The target is the YdgH/BhsA/McbA-like domain-containing protein from Thorsellia anophelis.

Target sequence: MNFFKIGLVMALTFMFSSVWAAELVEVQNGQRIGSIVESSHNGIEEGLARIAIQADEMGGKSYRITGINDNENGSFNIFAEVYR

Starting binder sequence: ENILIIILKIILQLLKSGGISPRTAQKILMEVIKKLIENADEISPEEIKIILELIEEVIKAIKEKLAAEGEGEEEEAEEHSNN

The two are predicted to dock like this:
């Protein structure tokens, strides 16, 4: 039991860059459990990375990008739906 | 997967679904092109080919959306009216 928890902690340390994050999909493939809005100030990839983390923290198995708005100040708002 | 490929696929999807304006997509496309040029030495030839093909598809989608909006005479509203 404790070996599995120690291994899980190490795996969670890797998760921010690993394959265990919620999967980005193009179509709804599950029940919607919430939505996310993130601002991205240093390129779109910043907001996408935070959305993936938040979708996983919400318990989502997948998420879909539903929109991007230009704030006209050098940042973008990125919208996503999260599914289980 | 290369982050530029991911971004381009998202933009293409949103152009087709109406989740991004053609103007916003164009701004992001220019950012992607800059990053491609700056990082070309770090991107494999196979990935560069895919990126260029996706860029072409995004350009076509932008033109298609602009043509459709010209027929519809849709006024763009950068707008959040009030809270």
């Amino acid at each position: 039991m404790n070996f599995f928890k120690i291994g899980l902690v190490m795996a969670l340390t890797f998760m921010f860059s690993s394959v265990w994050a919620a999967e980005l999909v193009e179509v709804q493939n599950g029940q919607r459990i919430g939505s996310i809005v993130e601002s991205s100030h240093n390129g779109i990839e910043e907001g996408l990375a935070r959305i993936a983390i938040q979708a996983d923290e919400m318990g989502g198995k997948s998420y879909r990008i539903t929109g991007i708005n230009d704030n006209e100040n050098g940042s973008f708002n990125i919208f996503a739906e999260v599914y289980r | 997967e290369n982050i530029l490929i991911i971004i381009l696929k998202i933009i293409l999807q949103l152009l087709k679904s109406g989740g991004i304006s053609p103007r916003t997509a164009q701004k992001i496309l220019m950012e992607v092109i800059k990053k491609l040029i700056e990082n070309a030495d770090e991107i494999s030839p196979e990935e560069i080919k895919i990126i260029l093909e996706l860029i072409e598809e995004v350009i076509k989608a932008i033109k298609e959306k602009l043509a459709a909006e010209g027929e519809g005479e849709e006024e763009e509203a950068e707008e959040h009216s009030n809270n």

All structures here were computed, and each change in binding reflects how a prediction model judged the variant's interface, not a measurement.

Trial 1 made the binder replacements K16→E in helix 1 and I59→Q in helix 3, and came out ahead in the prediction. Neither position held a steady contact with the target before or after, so the contacts did not explain the gain. Both replacements entered the parent sequence, the best design so far and the basis for the next trial.

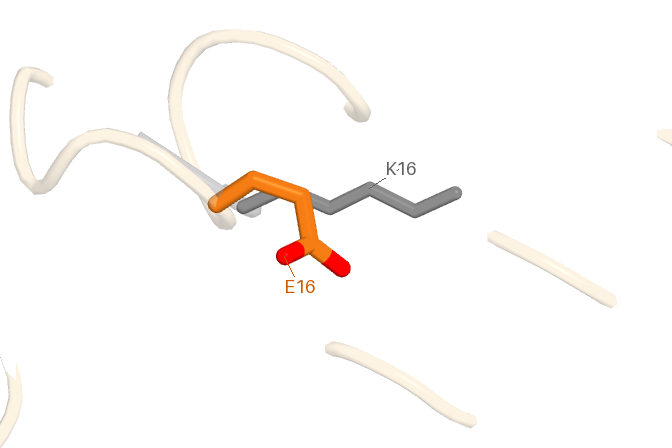
K16→E, with no target residue near enough to draw; close-ups show old side chains in gray, new ones in orange and target residues in blue. Here and below, any dashes link polar atoms that lie close in one sampled model; the text counts only contacts that most of the models share.

Trial 2 combined K27→I and K35→Q in helix 2, and was predicted to bind much more weakly. The lysines had formed salt bridges with the target's D70 and E45, respectively. I27 packed against target F76 instead, while Q35 only grazed E45. Losing both charge pairs probably cost more than the new packing returned, and the parent sequence was kept.

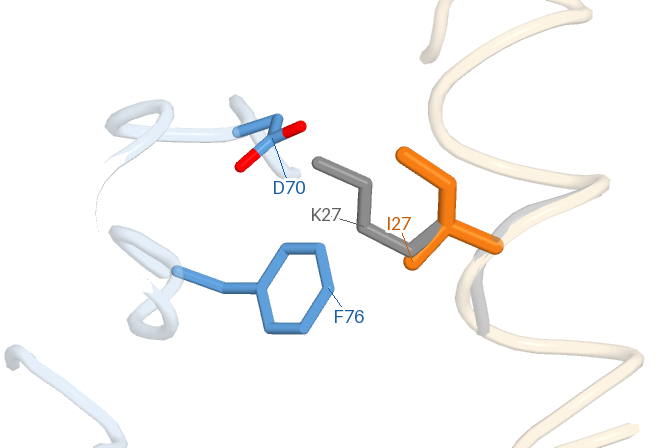
K27→I beside target D70 and F76, with the old binder laid onto the new pose.

In trial 3, K9→Y and L14→N in helix 1 came out behind in the prediction. L14 had packed along the target strand from I65 to I68. In a shifted pose, N14 hydrogen-bonded to the backbone of target I65 and G67, while binder Y9 and Q13 gained hydrogen bonds to target E26. These polar contacts apparently could not make up for the leucine's nonpolar packing, and neither replacement was retained.

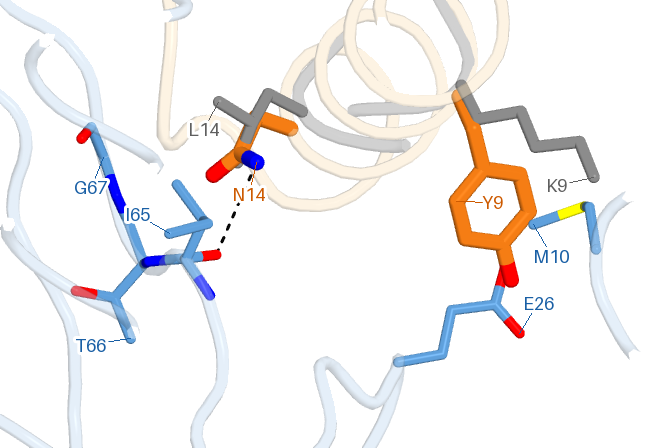
L14→N and K9→Y near target E26, I65, T66 and G67, with the old binder laid onto the new pose.

Trial 4 paired I10→L in helix 1 with I20→K in the following loop, and was predicted to be very harmful. The model could no longer place the binder reliably. I10 had rested against target L48 and I65, and I20 against target I68. Either the altered branching or the charge beside a hydrophobic residue could have been responsible. Both isoleucines stayed.

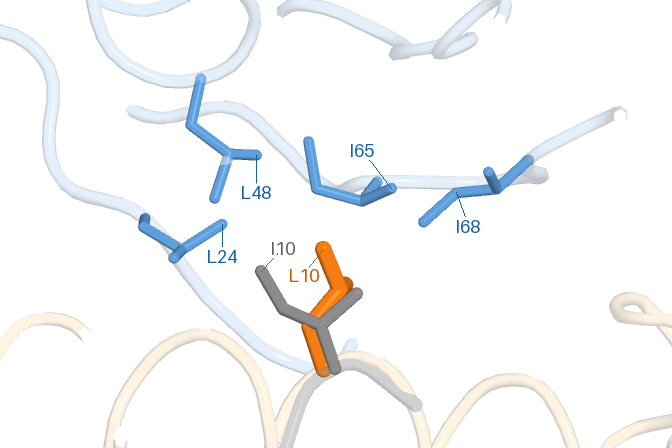
I10→L among target L24, L48, I65 and I68, with the variant laid onto the earlier design's pose.

Trial 5, with I3→Y and Q13→M in helix 1, was predicted to bind more weakly and was discarded. Y3 still lay against target E45, and M13 against target E26. Methionine, however, lacked the amide through which Q13 had hydrogen-bonded to the backbone of target I65, a plausible source of the loss.

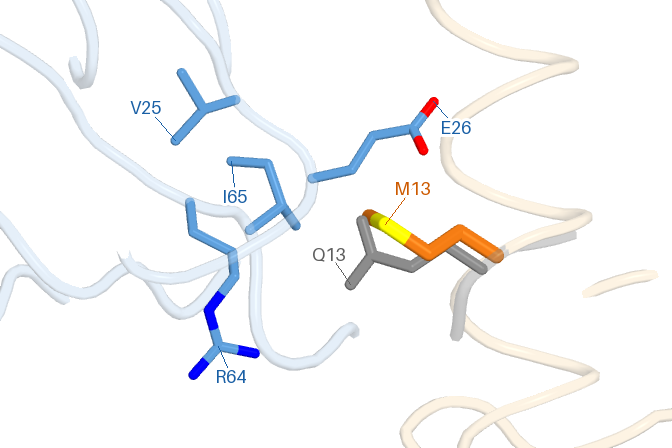
Q13→M beside target V25, E26, R64 and I65.

Trial 6 introduced K9→Q in helix 1 and E31→Q in helix 2, and the pair was predicted to be helpful. Position 9 had no steady target contact with either side chain. E31 had brushed target F76, and Q31 lightly touched G43 and I44 as well. A neutral amide may have suited this nonpolar patch, on an otherwise acidic surface, better than a carboxylate. Both replacements were carried forward.

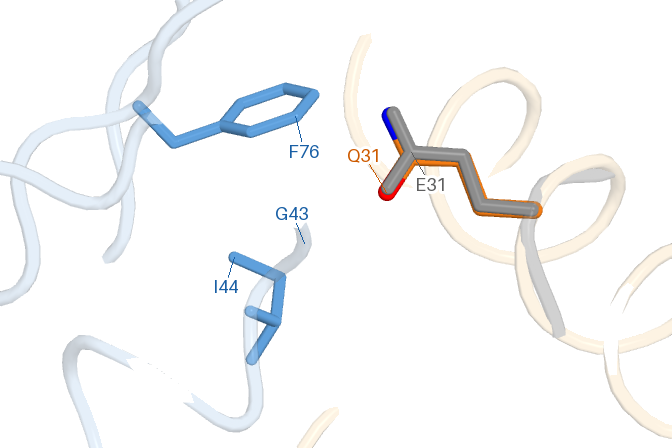
E31→Q near target G43, I44 and F76, with the old binder laid onto the new pose.

In trial 7, I20→V in the loop and K27→E in helix 2 came out behind in the prediction. The smaller valine still packed against target I68. K27, however, had formed salt bridges with target D70 and E72, whereas E27 put a negative charge close to D70. Exchanging attraction for repulsion was the likelier cause, and the parent sequence stood.

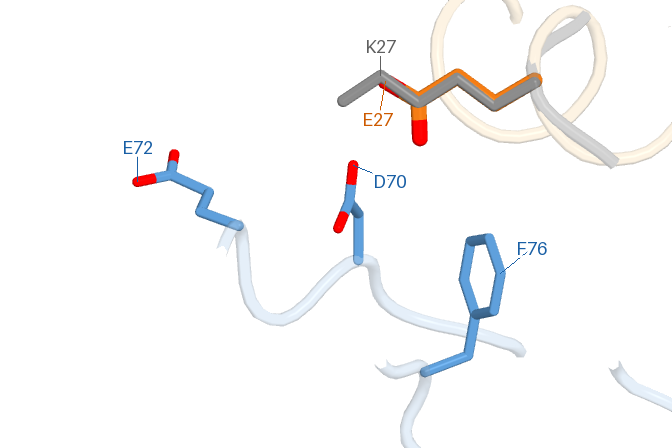
K27→E beside target D70, E72 and F76.

Trial 8 combined E1→L at the N-terminus with K27→A, and was predicted to bind more weakly. Position 1 made no lasting target contact in either form. A27 packed against target F76 but could not pair with D70 or E72. Neither replacement was kept. Isoleucine, glutamate and alanine at position 27 had now all accompanied losses, suggesting that its positive charge mattered.

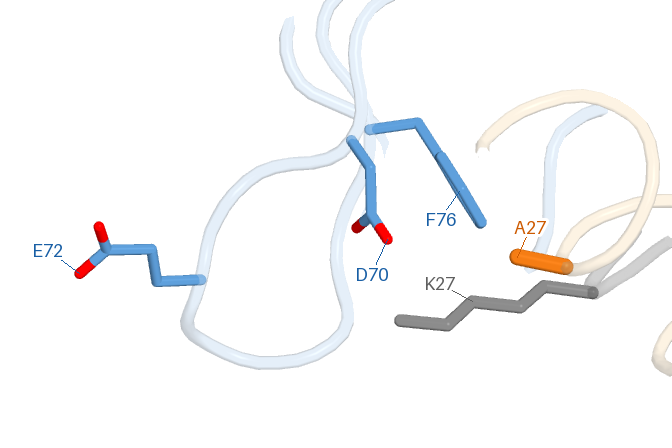
K27→A beside target D70, E72 and F76.

Trial 9, with Q13→K in helix 1 and L54→I in helix 3, was predicted to be harmful and was set aside. Q13 had packed against target E26, but K13 only skimmed E26 and V27 and formed no salt bridge. Position 54 had no steady target contact either way. A nearby opposite charge thus seemed a poor substitute for the glutamine's fit.

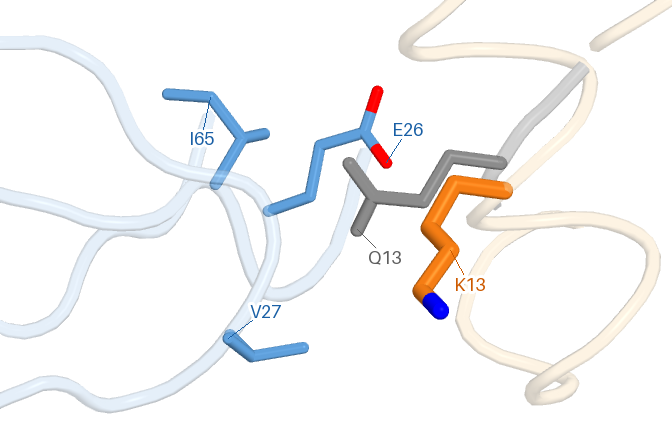
Q13→K near target E26, V27 and I65.

In trial 10, Q13→N and Q26→R, the latter in helix 2, came out behind in the prediction. Binder position 26 did not engage the target before or after. Asparagine kept the amide at position 13 but, being one methylene shorter, made only glancing contact with target E26 and I65. Reach therefore appeared to matter as well as polarity, and the parent sequence was unchanged.

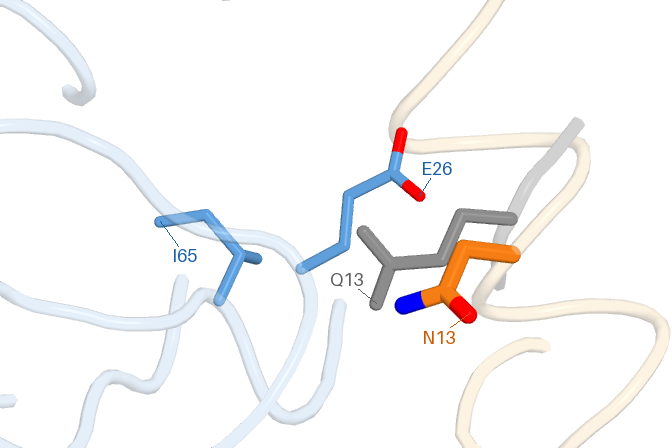
Q13→N near target E26 and I65.

Trial 11 made the single replacement L54→V and was predicted to be harmless, with no real gain. Neither side chain held a target contact from this helix 3 position. Its tolerance hinted that Q13→K had been the costlier part of trial 9. L54 remained in the parent sequence.

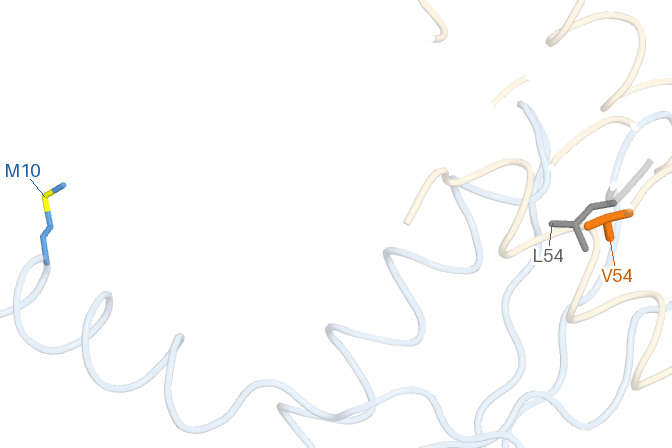
L54→V, with target M10 drawn.

Trial 12 tested I28→M alone in helix 2, and came out far behind in the prediction. I28 had packed against a hydrophobic cluster formed by target I44, I68 and F76, and with methionine no dependable pose emerged. Hydrophobicity alone seemed insufficient here, perhaps because a long, flexible chain fitted less well than a compact, branched one. The replacement was dropped.

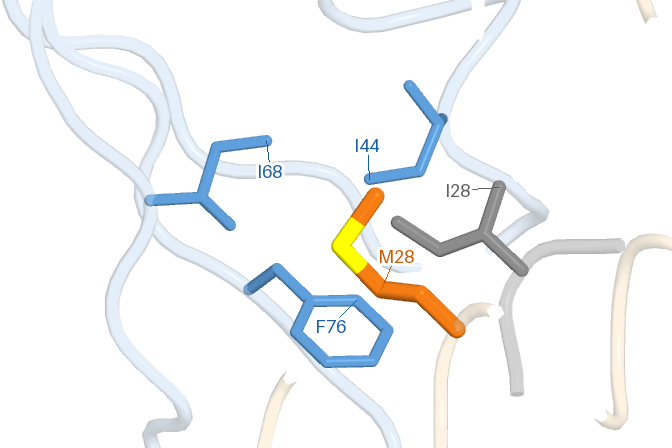
I28→M among target I44, I68 and F76.

Trial 13 joined E1→L with G19→D in the loop after helix 1, and was predicted to bind more weakly. Position 1 again made no steady contact. G19 had formed a backbone-to-backbone hydrogen bond with target I68, whereas D19 lost it and only brushed target T66, G67 and I68. Glycine's conformational freedom and lack of a side chain may have allowed that close approach. Neither replacement was adopted.

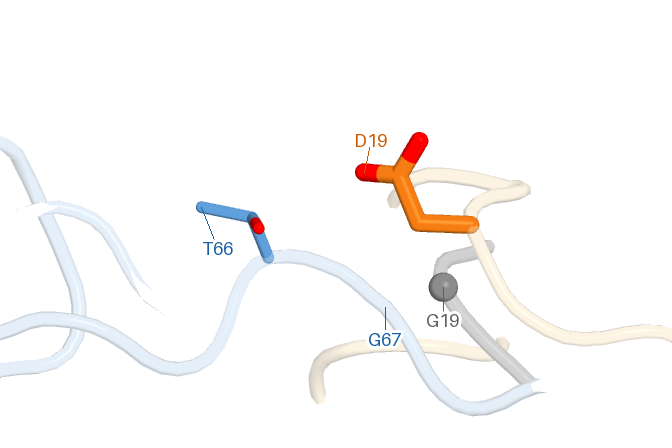
G19→D near target T66 and G67.

In trial 14, I37→K in helix 2 came out ahead in the prediction and joined the parent sequence. The gain belonged to this one replacement, yet neither side chain steadily touched the target. Any benefit was presumably indirect, perhaps through the binder's own fold or overall charge.

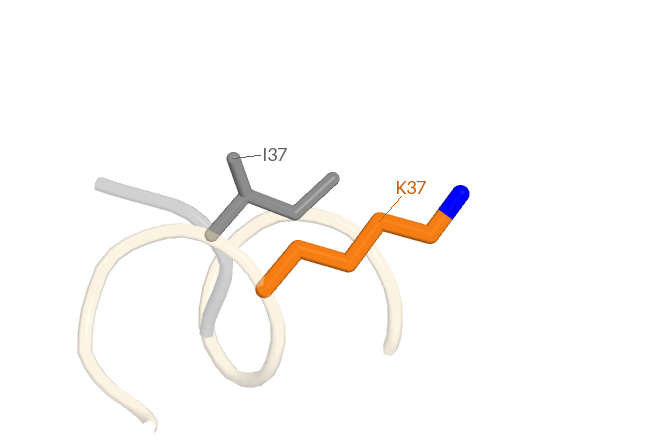
I37→K, with no target residue near enough to draw.

Trial 15 combined Q9→R in helix 1 with I28→L in helix 2, and was predicted to bind more tightly. R9 made a slight new contact with target E26. L28 preserved the packing against target I44, I68 and F76, and the neighboring binder K27 gained packing against D70 and F76. Leucine may have seated helix 2 more snugly, although the two effects could not be separated. Both replacements were carried forward.

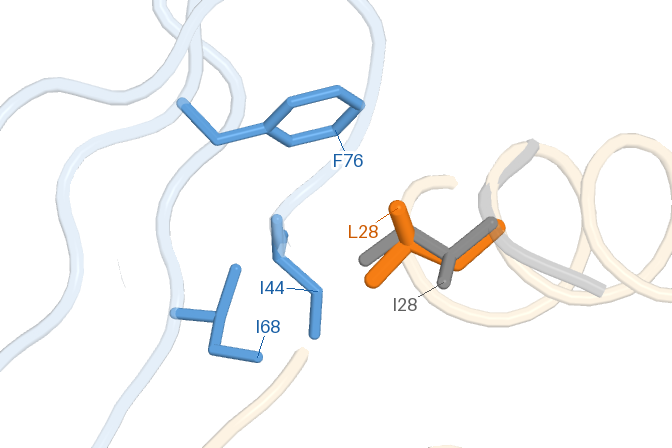
I28→L among target I44, I68 and F76.

Trial 16 made I10→W alone and was predicted to be very harmful. The isoleucine had fitted against target L48 and I65, and with tryptophan the model found no convincing placement for the binder. The bulky indole ring was probably too large for the site, so I10 was retained.

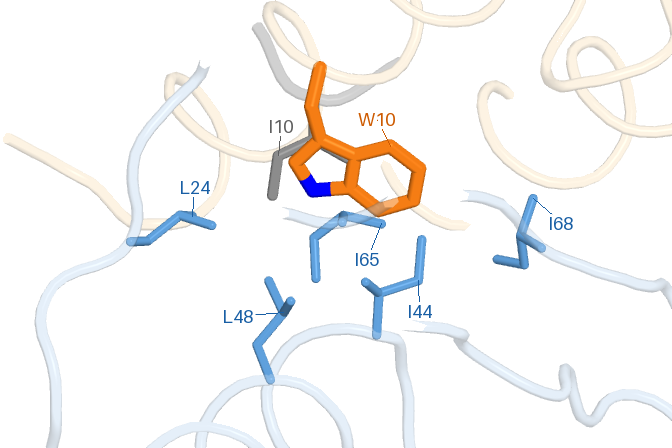
I10→W among target L24, I44, L48, I65 and I68.

In trial 17, R23→Y and L28→M in helix 2 came out far behind in the prediction and were rejected. R23 had formed a salt bridge with target E72, while Y23 found no steady partner. M28 did pack against target I44, I68 and F76 this time, but binder I7 lost its contact with target E45. The missing salt bridge and the methionine, already unfavorable in trial 12, may both have contributed.

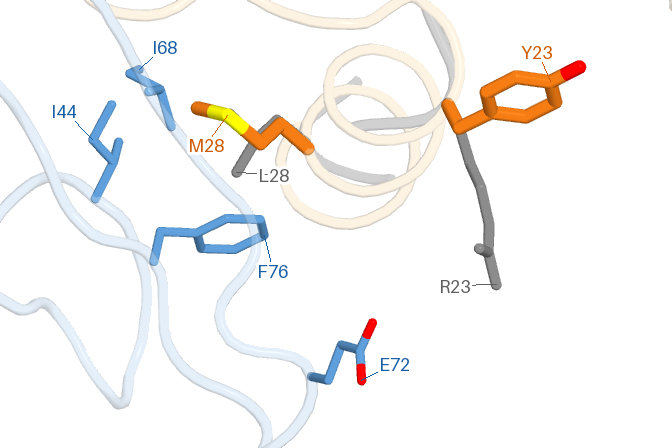
L28→M and R23→Y near target I44, I68, E72 and F76.

Trial 18 paired R9→L with L14→F, and was predicted to bind much more weakly. L9 gave up the light touch on target E26. F14 packed against target I65, T66 and G67 but no longer I68. The hydrogen bonds from binder Q13 and G19 to the backbone of target I65 and I68 also vanished, suggesting that the larger ring held the binder away from the strand. The parent sequence was kept.

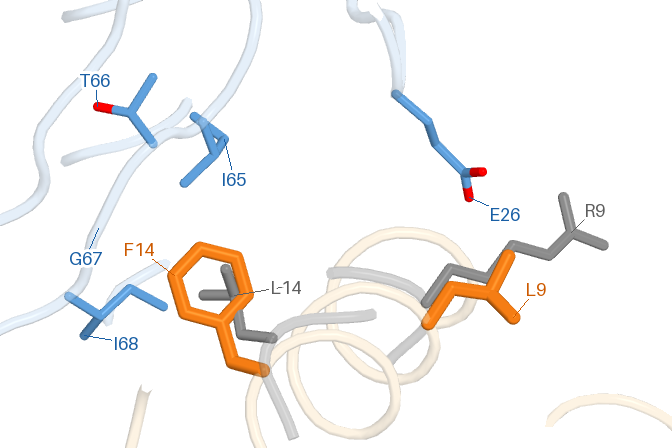
L14→F and R9→L near target E26 and I65 to I68, with the old binder laid onto the new pose.

Trial 19, with L66→K in helix 3 and E76→D in the binder's tail, came out about level in the prediction. Neither position had a steady target contact before or after, consistent with the lack of effect. The replacements were not adopted.

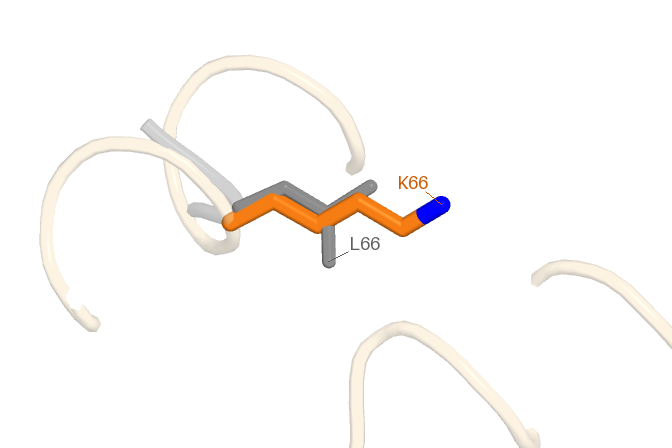
L66→K, with no target residue near enough to draw.

The best design was the one from trial 15, which differed from the start by K9→R, K16→E, I28→L, E31→Q, I37→K and I59→Q. It had a confidently modelled interface and was predicted to bind much more tightly than the starting binder.

Final binder sequence: ENILIIILRIILQLLESGGISPRTAQKLLMQVIKKLKENADEISPEEIKIILELIEEVQKAIKEKLAAEGEGEEEEAEEHSNN

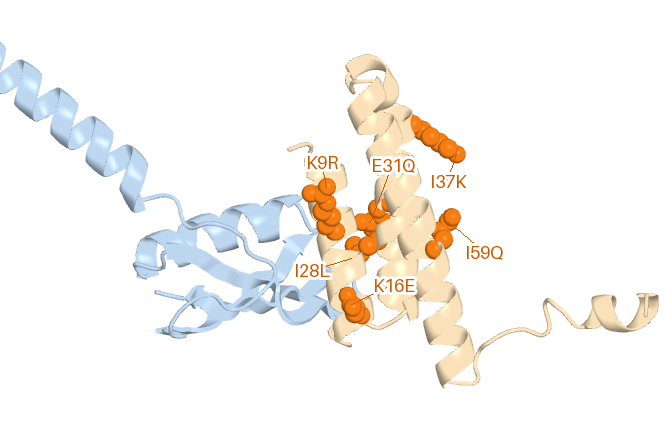
The final complex, with the target in pale blue, the binder in pale orange and the side chains that differ from the start as orange spheres.

Against this target, the predictions favored branched aliphatic side chains of moderate size at the center of the interface. Binder I10 met target L48 and I65, L14 lay along the target's I65 to I68 strand, and L28 covered target I44, I68 and F76, with isoleucine also workable there. Binder I7, I20 and T24 supplied the surrounding packing. Binder Q13 and G19 added hydrogen bonds to the strand's backbone, which seemed to call for a full-length amide at position 13 and glycine at 19. At the rim, the favored designs kept binder R23, K27 and K35 as positive partners for target E72, D70 and E45, respectively.

The predictions disfavored tryptophan at binder position 10 and methionine at 28. They also went against variants with phenylalanine or asparagine at 14, a substitute for Q13 or G19, or a lost rim charge, although those replacements were only tested in pairs. Polar replacements outside the interface, such as I37→K, brought some predicted gains that direct contacts did not explain.